# Exploring a minibinder against a Treponema CheW-like protein

The target, a CheW-like domain-containing protein from Treponema: MPQPDRFISIAYQQIDFLIPNDCVASSVGVKDLDMKQIQGKESGIYDFDEVASVFMQSPHESEIKTMIVLKSEDTENPLNHISIITTQECKVCTIPLSELSLFSDFYAEQFKKFGVLACGFKDEKLRILLDVYKTIHYMTDNELEEL

The starting binder, 67 residues with three helices: MSYEEAIEAFVDFLVELLFQQDEEEVEEFLDELEDNNYYEDTSDDGKKLREFHRQLIKKYREEKKKR

Backbone model:
């Protein structure tokens, strides 16, 4: 059963990234994680602060606080999943769909490839709803093009 | 960063994505966006959404002229 009004919120200043809660398998505080064991995309762990850095100067001095384990995109291979890490504390929240603009005419083909599903403007915060698997795939595919 | 700066950064990012697409497809999208900007939602949220759409369209077309 879909729960479209429940999200994981990752807030960076005036930008609040929302991930549908239905896409999340678990979230774990990263207290004693050996950072040498987190190496690159071969481990399936991606730095979400890099997504935030597209829009803002991200504070990189903070230690990693949260790992979010995503559900597999392939229902036949449930162990084939990825995780994201962030320096931000994450919250589960409920946001009425009326506070987000969920209209298909907002999306060009490239918006869909990056995973932007909706945005919201309430309370002078920019909320960006992401299909986070698409976002990570886009960022990974375009690393060689940033130079 | 202010809310206005966040919006500008988001618009700038989305415009860069639009330049990665075929121009004809982008203009079709922008035409649809303008057509849907006629709704009469007078709430504060509706006004901000319409302003966001206007900024996106304006920025794309300004940058296209420079190219």
């Amino acid at each position: 059963m879909p729960q479209p009004d429940r999200f994981i919120s990752i807030a960076y200043q005036q930008i609040d990234f929302l991930i549908p809660n239905d896409c999340v398998a678990s979230s774990v505080g990263v207290k004693d994680l050996d950072m040498k064991q987190i190496q690159g995309k071969e481990s399936g762990i991606y730095d979400f602060d890099e997504v935030a850095s597209v829009f803002m100067q991200s504070p990189h001095e903070s230690e990693i606080k949260t790992m979010i384990v995503l559900k597999s995109e392939d229902t036949e291979n449930p162990l084939n999943h990825i995780s994201i890490i962030t320096t931000q504390e994450c919250k589960v929240c409920t946001i009425p769909l009326s506070e987000l603009s969920l209209f298909s005419d907002f999306y060009a083909e490239q918006f869909k490839k990056f995973g932007v599903l909706a945005c919201g403007f309430k309370d002078e915060k920019l909320r960006i709803l992401l299909d986070v698997y698409k976002t990570i795939h886009y960022m990974t595919d375009n690393e060689l093009e940033e130079l | 960063m202010s809310y206005e700066e966040a919006i500008e950064a988001f618009v700038d990012f989305l415009v860069e994505l639009l330049f990665q697409q075929d121009e004809e497809e982008v203009e079709e999208f922008l035409d649809e966006l303008e057509d849907n900007n006629y709704y009469e939602d007078t709430s504060d949220d509706g006004k901000k959404l319409r302003e966001f759409h206007r900024q996106l369209i304006k920025k794309y077309r300004e940058e296209k002229k420079k190219r």

The site spans target helices bearing F55, F111 and Y138, strands bearing I15, F121 and L126, and neighboring loops. Calculation, not experiment, supplies every structure and every verdict on whether a change strengthens, weakens or maintains binding. Each candidate alters the parent sequence, the best binder so far, and is compared with it.

## F10→R, Q21→T and L56→F

What happens when helix 1, the loop after it and helix 3 change together?

Predicted affinity is much lower. In the parent sequence, binder F10 nestles among target F55, C119, L126 and I128, binder Q21 hydrogen-bonds to the backbone of target E109 and Q110, and binder L56 meets target F111. The candidate cannot be placed reliably. Putting charged arginine in a greasy pocket is a plausible cause, though no change is isolated.

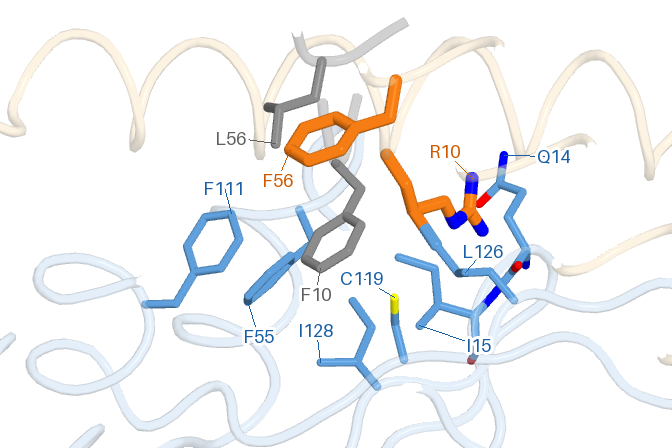
F10→R and L56→F near target F55, F111 and L126, with old side chains gray, new ones orange and target residues blue. Here and below, any dashes link polar atoms that lie close in one sampled model; the description keeps to bonds found in a majority of the models.

## L49→Q and F52→L

How do glutamine and leucine fare in helix 3?

The calculation finds little difference, and the parent sequence stays. Binder Q49 keeps leucine's contacts with target S101 and F121, loses target F103 and adds a hydrogen bond to target Y107. Binder L52 rests on target F121 as phenylalanine did. Polar gains may offset lost packing.

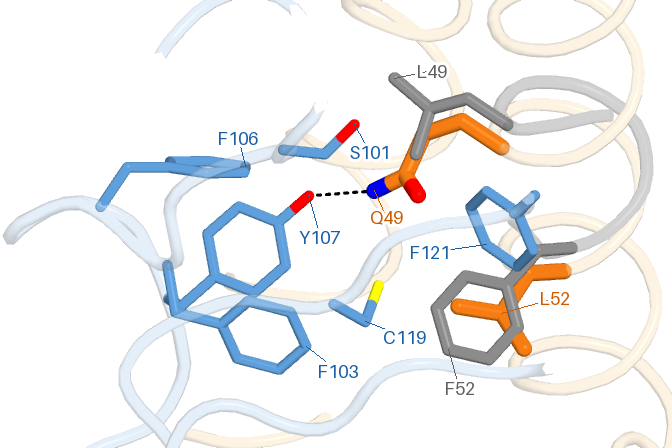
L49→Q and F52→L beside target S101, F103, Y107 and F121.

## F52→R

What does arginine do at position 52 of helix 3?

This candidate is predicted to bind far worse. Binder F52 lay against target F121, whereas arginine finds no lasting partner and the binder sits differently. Since leucine was tolerated in the previous candidate, the position seems to need hydrophobic character more than a ring.

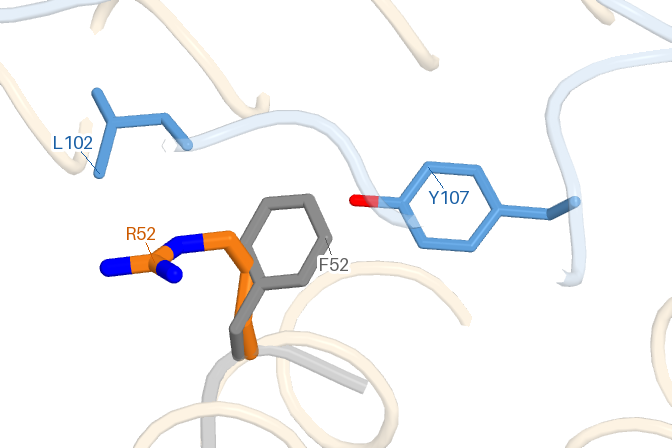
F52→R with target L102 and Y107, the old binder overlaid on the new pose.

## I7→V, F10→N and E32→P

What follows from two changes in helix 1 and one in helix 2?

The calculation strongly disfavors them. Binder I7 covered target F121 and L126, binder F10 filled the adjoining pocket, and binder E32 had no stable contact. No dependable arrangement emerges afterward. Valine covers less surface, asparagine brings polarity into the pocket and proline can break a helix, so any could contribute.

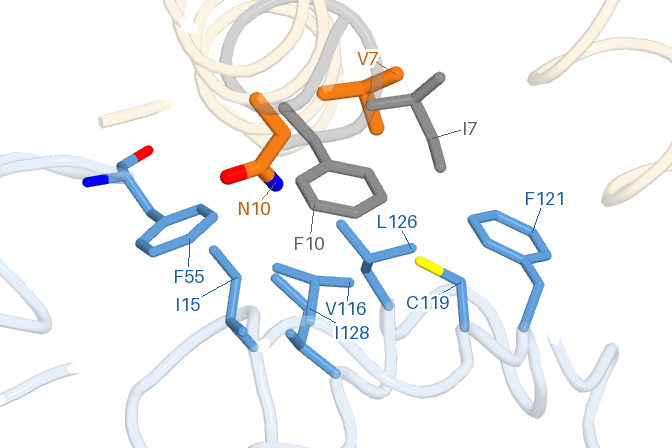
F10→N and I7→V near target F55, F121, L126 and I128.

## A6→G

What is the effect of glycine early in helix 1?

The binder is much less likely to bind, by the model. The methyl group of binder A6 tucked against target I15 and L126; glycine only grazes target F55. Binder M1 also loses its backbone hydrogen bond to target Q13 and its contact with target I15. Glycine probably leaves a gap and loosens the start of the helix.

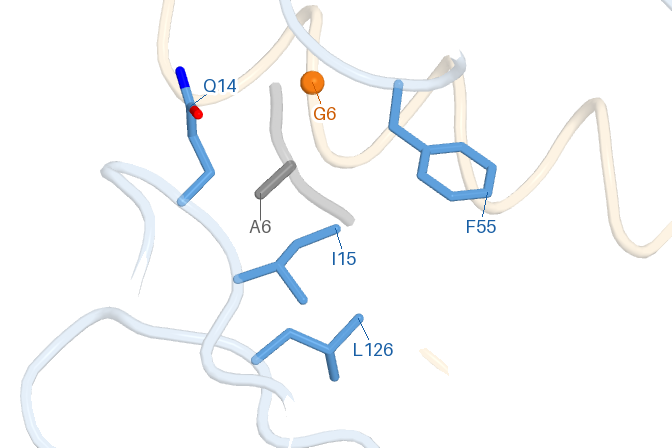
A6→G beside target Q14, I15, F55 and L126.

## Y3→H and D45→I

How do histidine in helix 1 and isoleucine in helix 3 compare with the originals?

The pair is far inferior by the score. Binder Y3 lay along target E124 and K125, while binder D45 just brushed target K122. The new complex is too uncertain to interpret. Histidine's smaller ring may cover that surface poorly, but isoleucine could also be responsible.

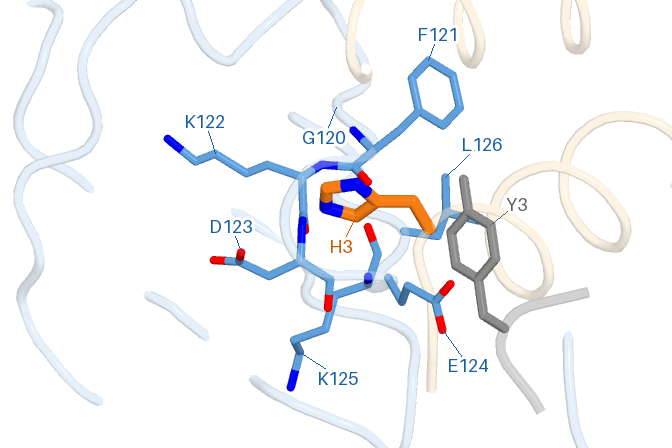
Y3→H near target E124 and K125, the variant overlaid on the earlier pose.

## A9→M and F13→D

What comes of changing neighboring turns of helix 1?

Predicted affinity falls sharply. Binder A9 touched target F55, and binder F13 reached target V54, F55 and F114. The model cannot settle on a placement for the candidate. Aspartate would be costly to bury against this nonpolar patch, and methionine may crowd a space that suits alanine.

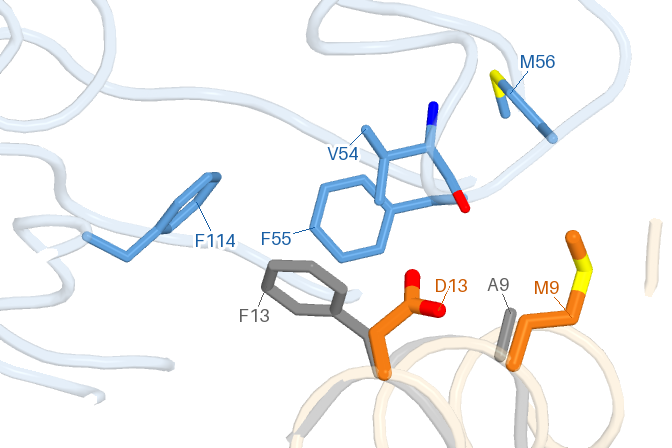
F13→D and A9→M near target V54, F55 and F114, the variant overlaid on the earlier pose.

## K48→R

Does it matter which basic residue occupies position 48 in helix 3?

Arginine is predicted to bind better, and this candidate becomes the parent sequence. Like lysine, binder R48 leans on target F121, but it also hydrogen-bonds to that residue's backbone. Its flat guanidinium group offers more hydrogen-bond donors, which may explain the gain. Binder E32 also picks up target F106.

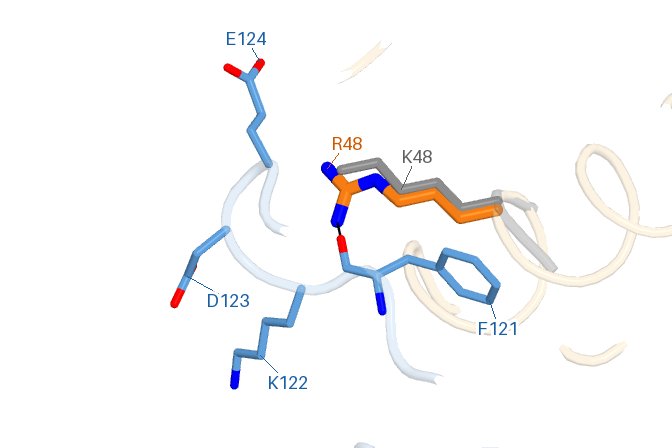
K48→R beside target F121, K122, D123 and E124.

## F13→V, E25→K and D45→N

How does this change in each of the helices turn out?

The calculation favors the combination, and all three changes carry forward. Binder V13 retains target V54 and F55 but gives up target F114. Position 25 makes no persistent contact before or after. Binder D45 skirted target E99 and K122, whereas N45 hydrogen-bonds to target S101, and binder F10 now reaches target V116. Removing a negative charge near target E99 may help, though the credit cannot be divided.

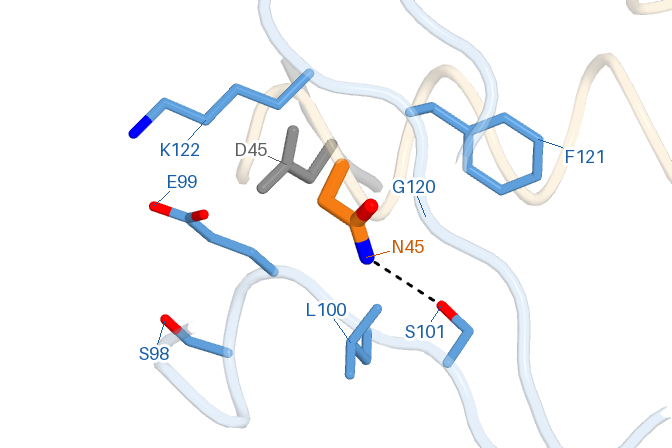
D45→N beside target E99, S101, F121 and K122.

## Y3→E and L33→H

What do glutamate in helix 1 and histidine in helix 2 bring?

They make binding much less likely, by the model. Binder E3 still touches target E124 but loses tyrosine's contact with target K125. Binder H33 lets go of target F106, which leucine held, and binder I7 slips off target L126. Pairing two acids and losing hydrophobic cover could both hurt, outweighing new contacts from binder L18 and L30 to target Y107.

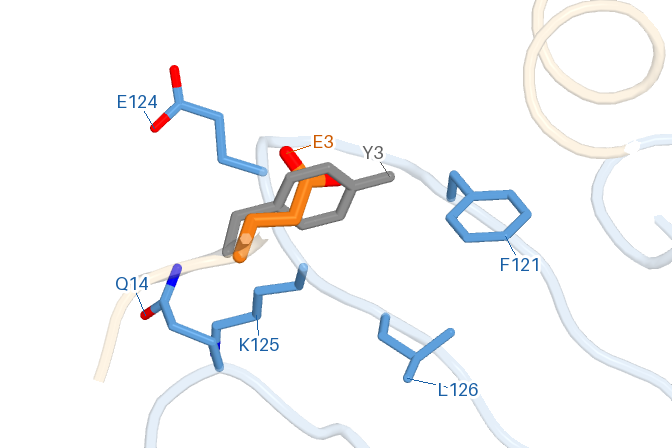
Y3→E beside target E124, K125 and L126.

## Q21→N and L49→I

What happens with close chemical relatives in the first connecting loop and helix 3?

The candidate is predicted to bind worse. Binder N21 still meets target Q110 but loses glutamine's hydrogen bond to its backbone and the contact with target A108. Binder I49 touches target S101 and F121 as leucine did, while binder M1 and A6 lose target I15 and Q14, respectively. Either the shorter amide or isoleucine's branching might shift the fit.

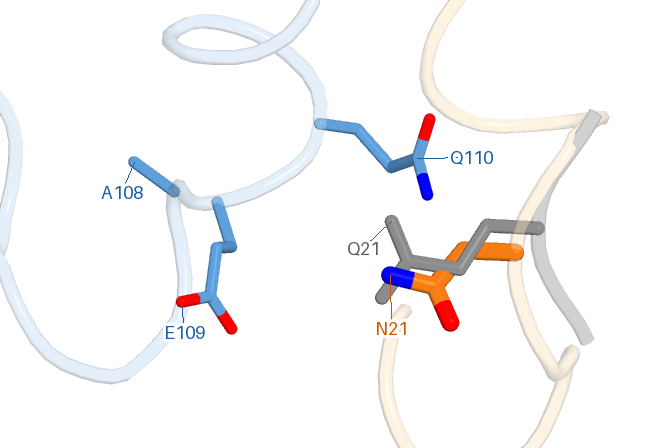
Q21→N beside target A108, E109 and Q110.

## F29→L and R48→F

What if helix 2 gives up a ring and helix 3 gains one?

Predicted affinity is far lower. Binder F29 spanned target F106, Y107, A108 and F111. Binder R48 rested on target F121 and, in this parent sequence, formed a salt bridge with target E124. No trustworthy complex results. Leucine presumably covers less of the aromatic patch, and phenylalanine cannot replace the charge pair.

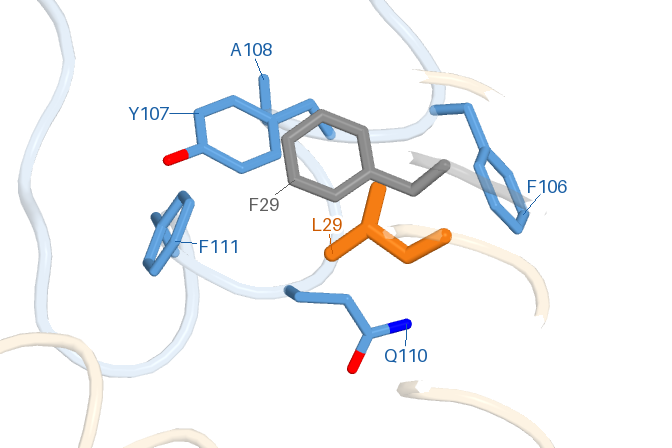
F29→L near target F106, Y107, A108 and F111.

## S2→G and F10→Y

How do glycine near the N-terminus and tyrosine in helix 1 perform?

They are heavily disfavored by the calculation. Binder position 2 only skims target Q14 either way. Binder Y10 keeps target F55, C119, L126 and I128 but loses phenylalanine's contacts with target F103 and V116. The pocket may have no place for a hydroxyl, although glycine could also fray the helix. Every replacement of F10 so far has fared badly, always alongside other changes.

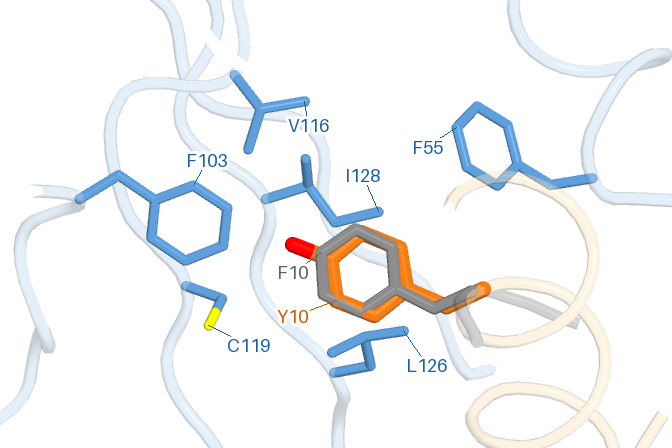
F10→Y among target F55, F103, V116, C119, L126 and I128.

## L14→F

What does phenylalanine do midway along helix 1?

It is far inferior by the score. Binder L14 fit against target F103 and F111; the ring keeps target F111 but trades F103 for Y107. Binder L17 loses target F114 and Y138, and binder A6 loses target L126. The extra bulk appears to displace the helix, so a larger hydrophobic residue need not pack better.

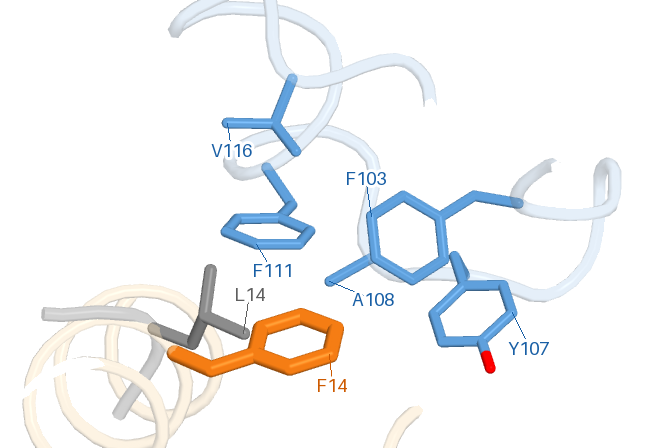
L14→F beside target F103, Y107 and F111.

## E16→Q, L18→S and Q20→R

How does the end of helix 1 respond to these changes?

Predicted affinity drops. Binder Q16 reaches target L147, where glutamate had no regular partner. Binder R20 keeps the hydrogen bond to target Y138 and exchanges target Q110 for L144 and the backbone of E143. However, binder S18 scarcely reaches target F111, which leucine covered, and binder F10, L14 and F52 all lose target F103. Weaker central packing may outweigh the additions at the edge.

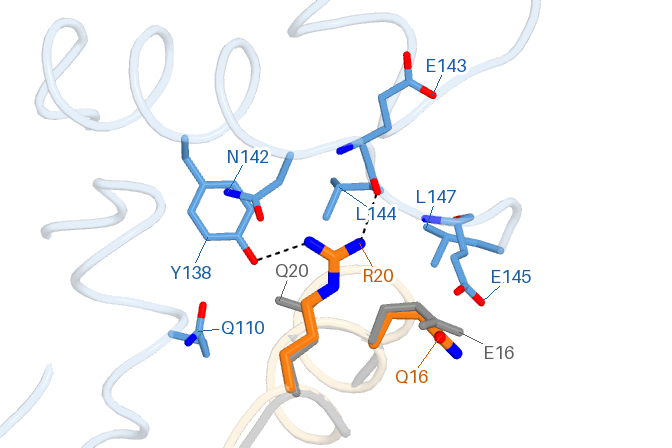
Q20→R and E16→Q near target Q110, Y138, E143, L144 and L147.

## E16→K and Q21→G

What results from lysine in helix 1 and glycine in the following loop?

This candidate is more likely to bind, by the model, and becomes the parent sequence. Unlike glutamate, binder K16 lies against target L144 and L147. Binder D12 and V15 also gain target L147, and binder L17 gains target L144. Binder G21 gives up target A108 and the hydrogen bond to target Q110, so that bond seems dispensable. Lysine may suit the target's acidic tail and glycine may ease the turn, but their effects are not separated.

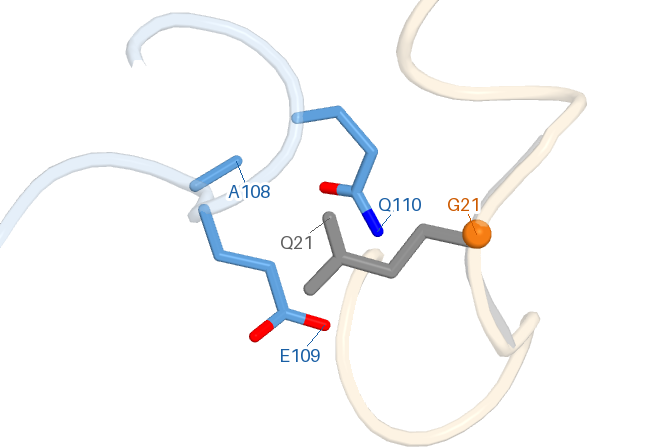
Q21→G beside target A108, E109 and Q110.

## I7→G, R48→D and E63→K

What about glycine in helix 1 with two charge reversals in helix 3?

The candidate is predicted to bind much worse, so the parent sequence stays. Binder I7 contacted target F121 and L126, binder R48 paired with target E124, and binder E63 touched target L147. The new placement is unresolved. Glycine removes a hydrophobic side chain and aspartate could repel target E124; lysine's part is unclear.

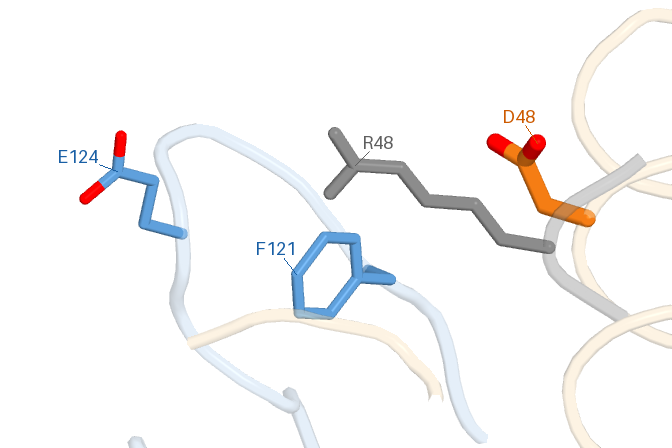
R48→D near target F121 and E124.

## The resulting binder

The best design overall: MSYEEAIEAFVDVLVKLLFQGDEEKVEEFLDELEDNNYYEDTSDNGKRLREFHRQLIKKYREEKKKR

It carries F13→V, E16→K, Q21→G, E25→K, D45→N and K48→R. It is predicted to bind far better than the starting binder, with a confidently modelled interface.

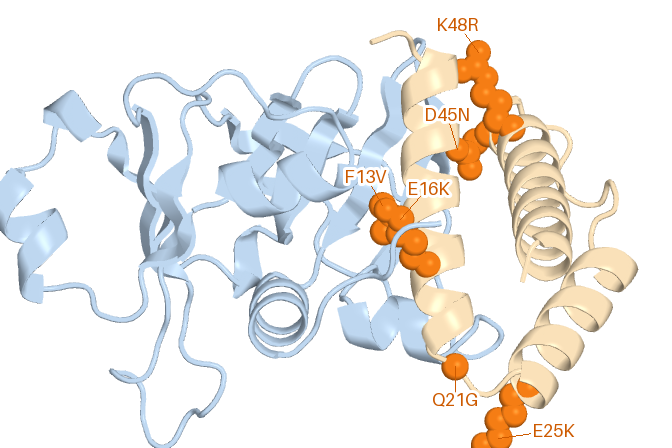
The final complex, with the target pale blue, the binder pale orange and side chains that differ from the start as orange spheres.

## What this target wants

The predictions favor a closely fitted hydrophobic face on binder helix 1: alanine at 6 against target I15 and L126, isoleucine at 7 against target F121, phenylalanine at 10 in the pocket around target L126 and I128, and leucine at 14, 17 and 18 against target F111. Valine suffices at 13. Binder F29 and L33 cover target F106, and a hydrophobic residue at 52 covers target F121.

Around this core, they favor arginine at binder position 48, beside target F121 and E124. The best design also has Y3 along target K125, N45 bonded to target S101, Q20 bonded to target Y138, and K16 against the target's tail, with G21 in the loop. Evidence for these comes from combined changes.

The clearest things to avoid in the binder are glycine at 6, phenylalanine at 14 and arginine at 52, each disfavored alone. With less certainty, the predictions also argue against polar groups at 10, aspartate at 13, and acids at 3 or 48 facing target E124.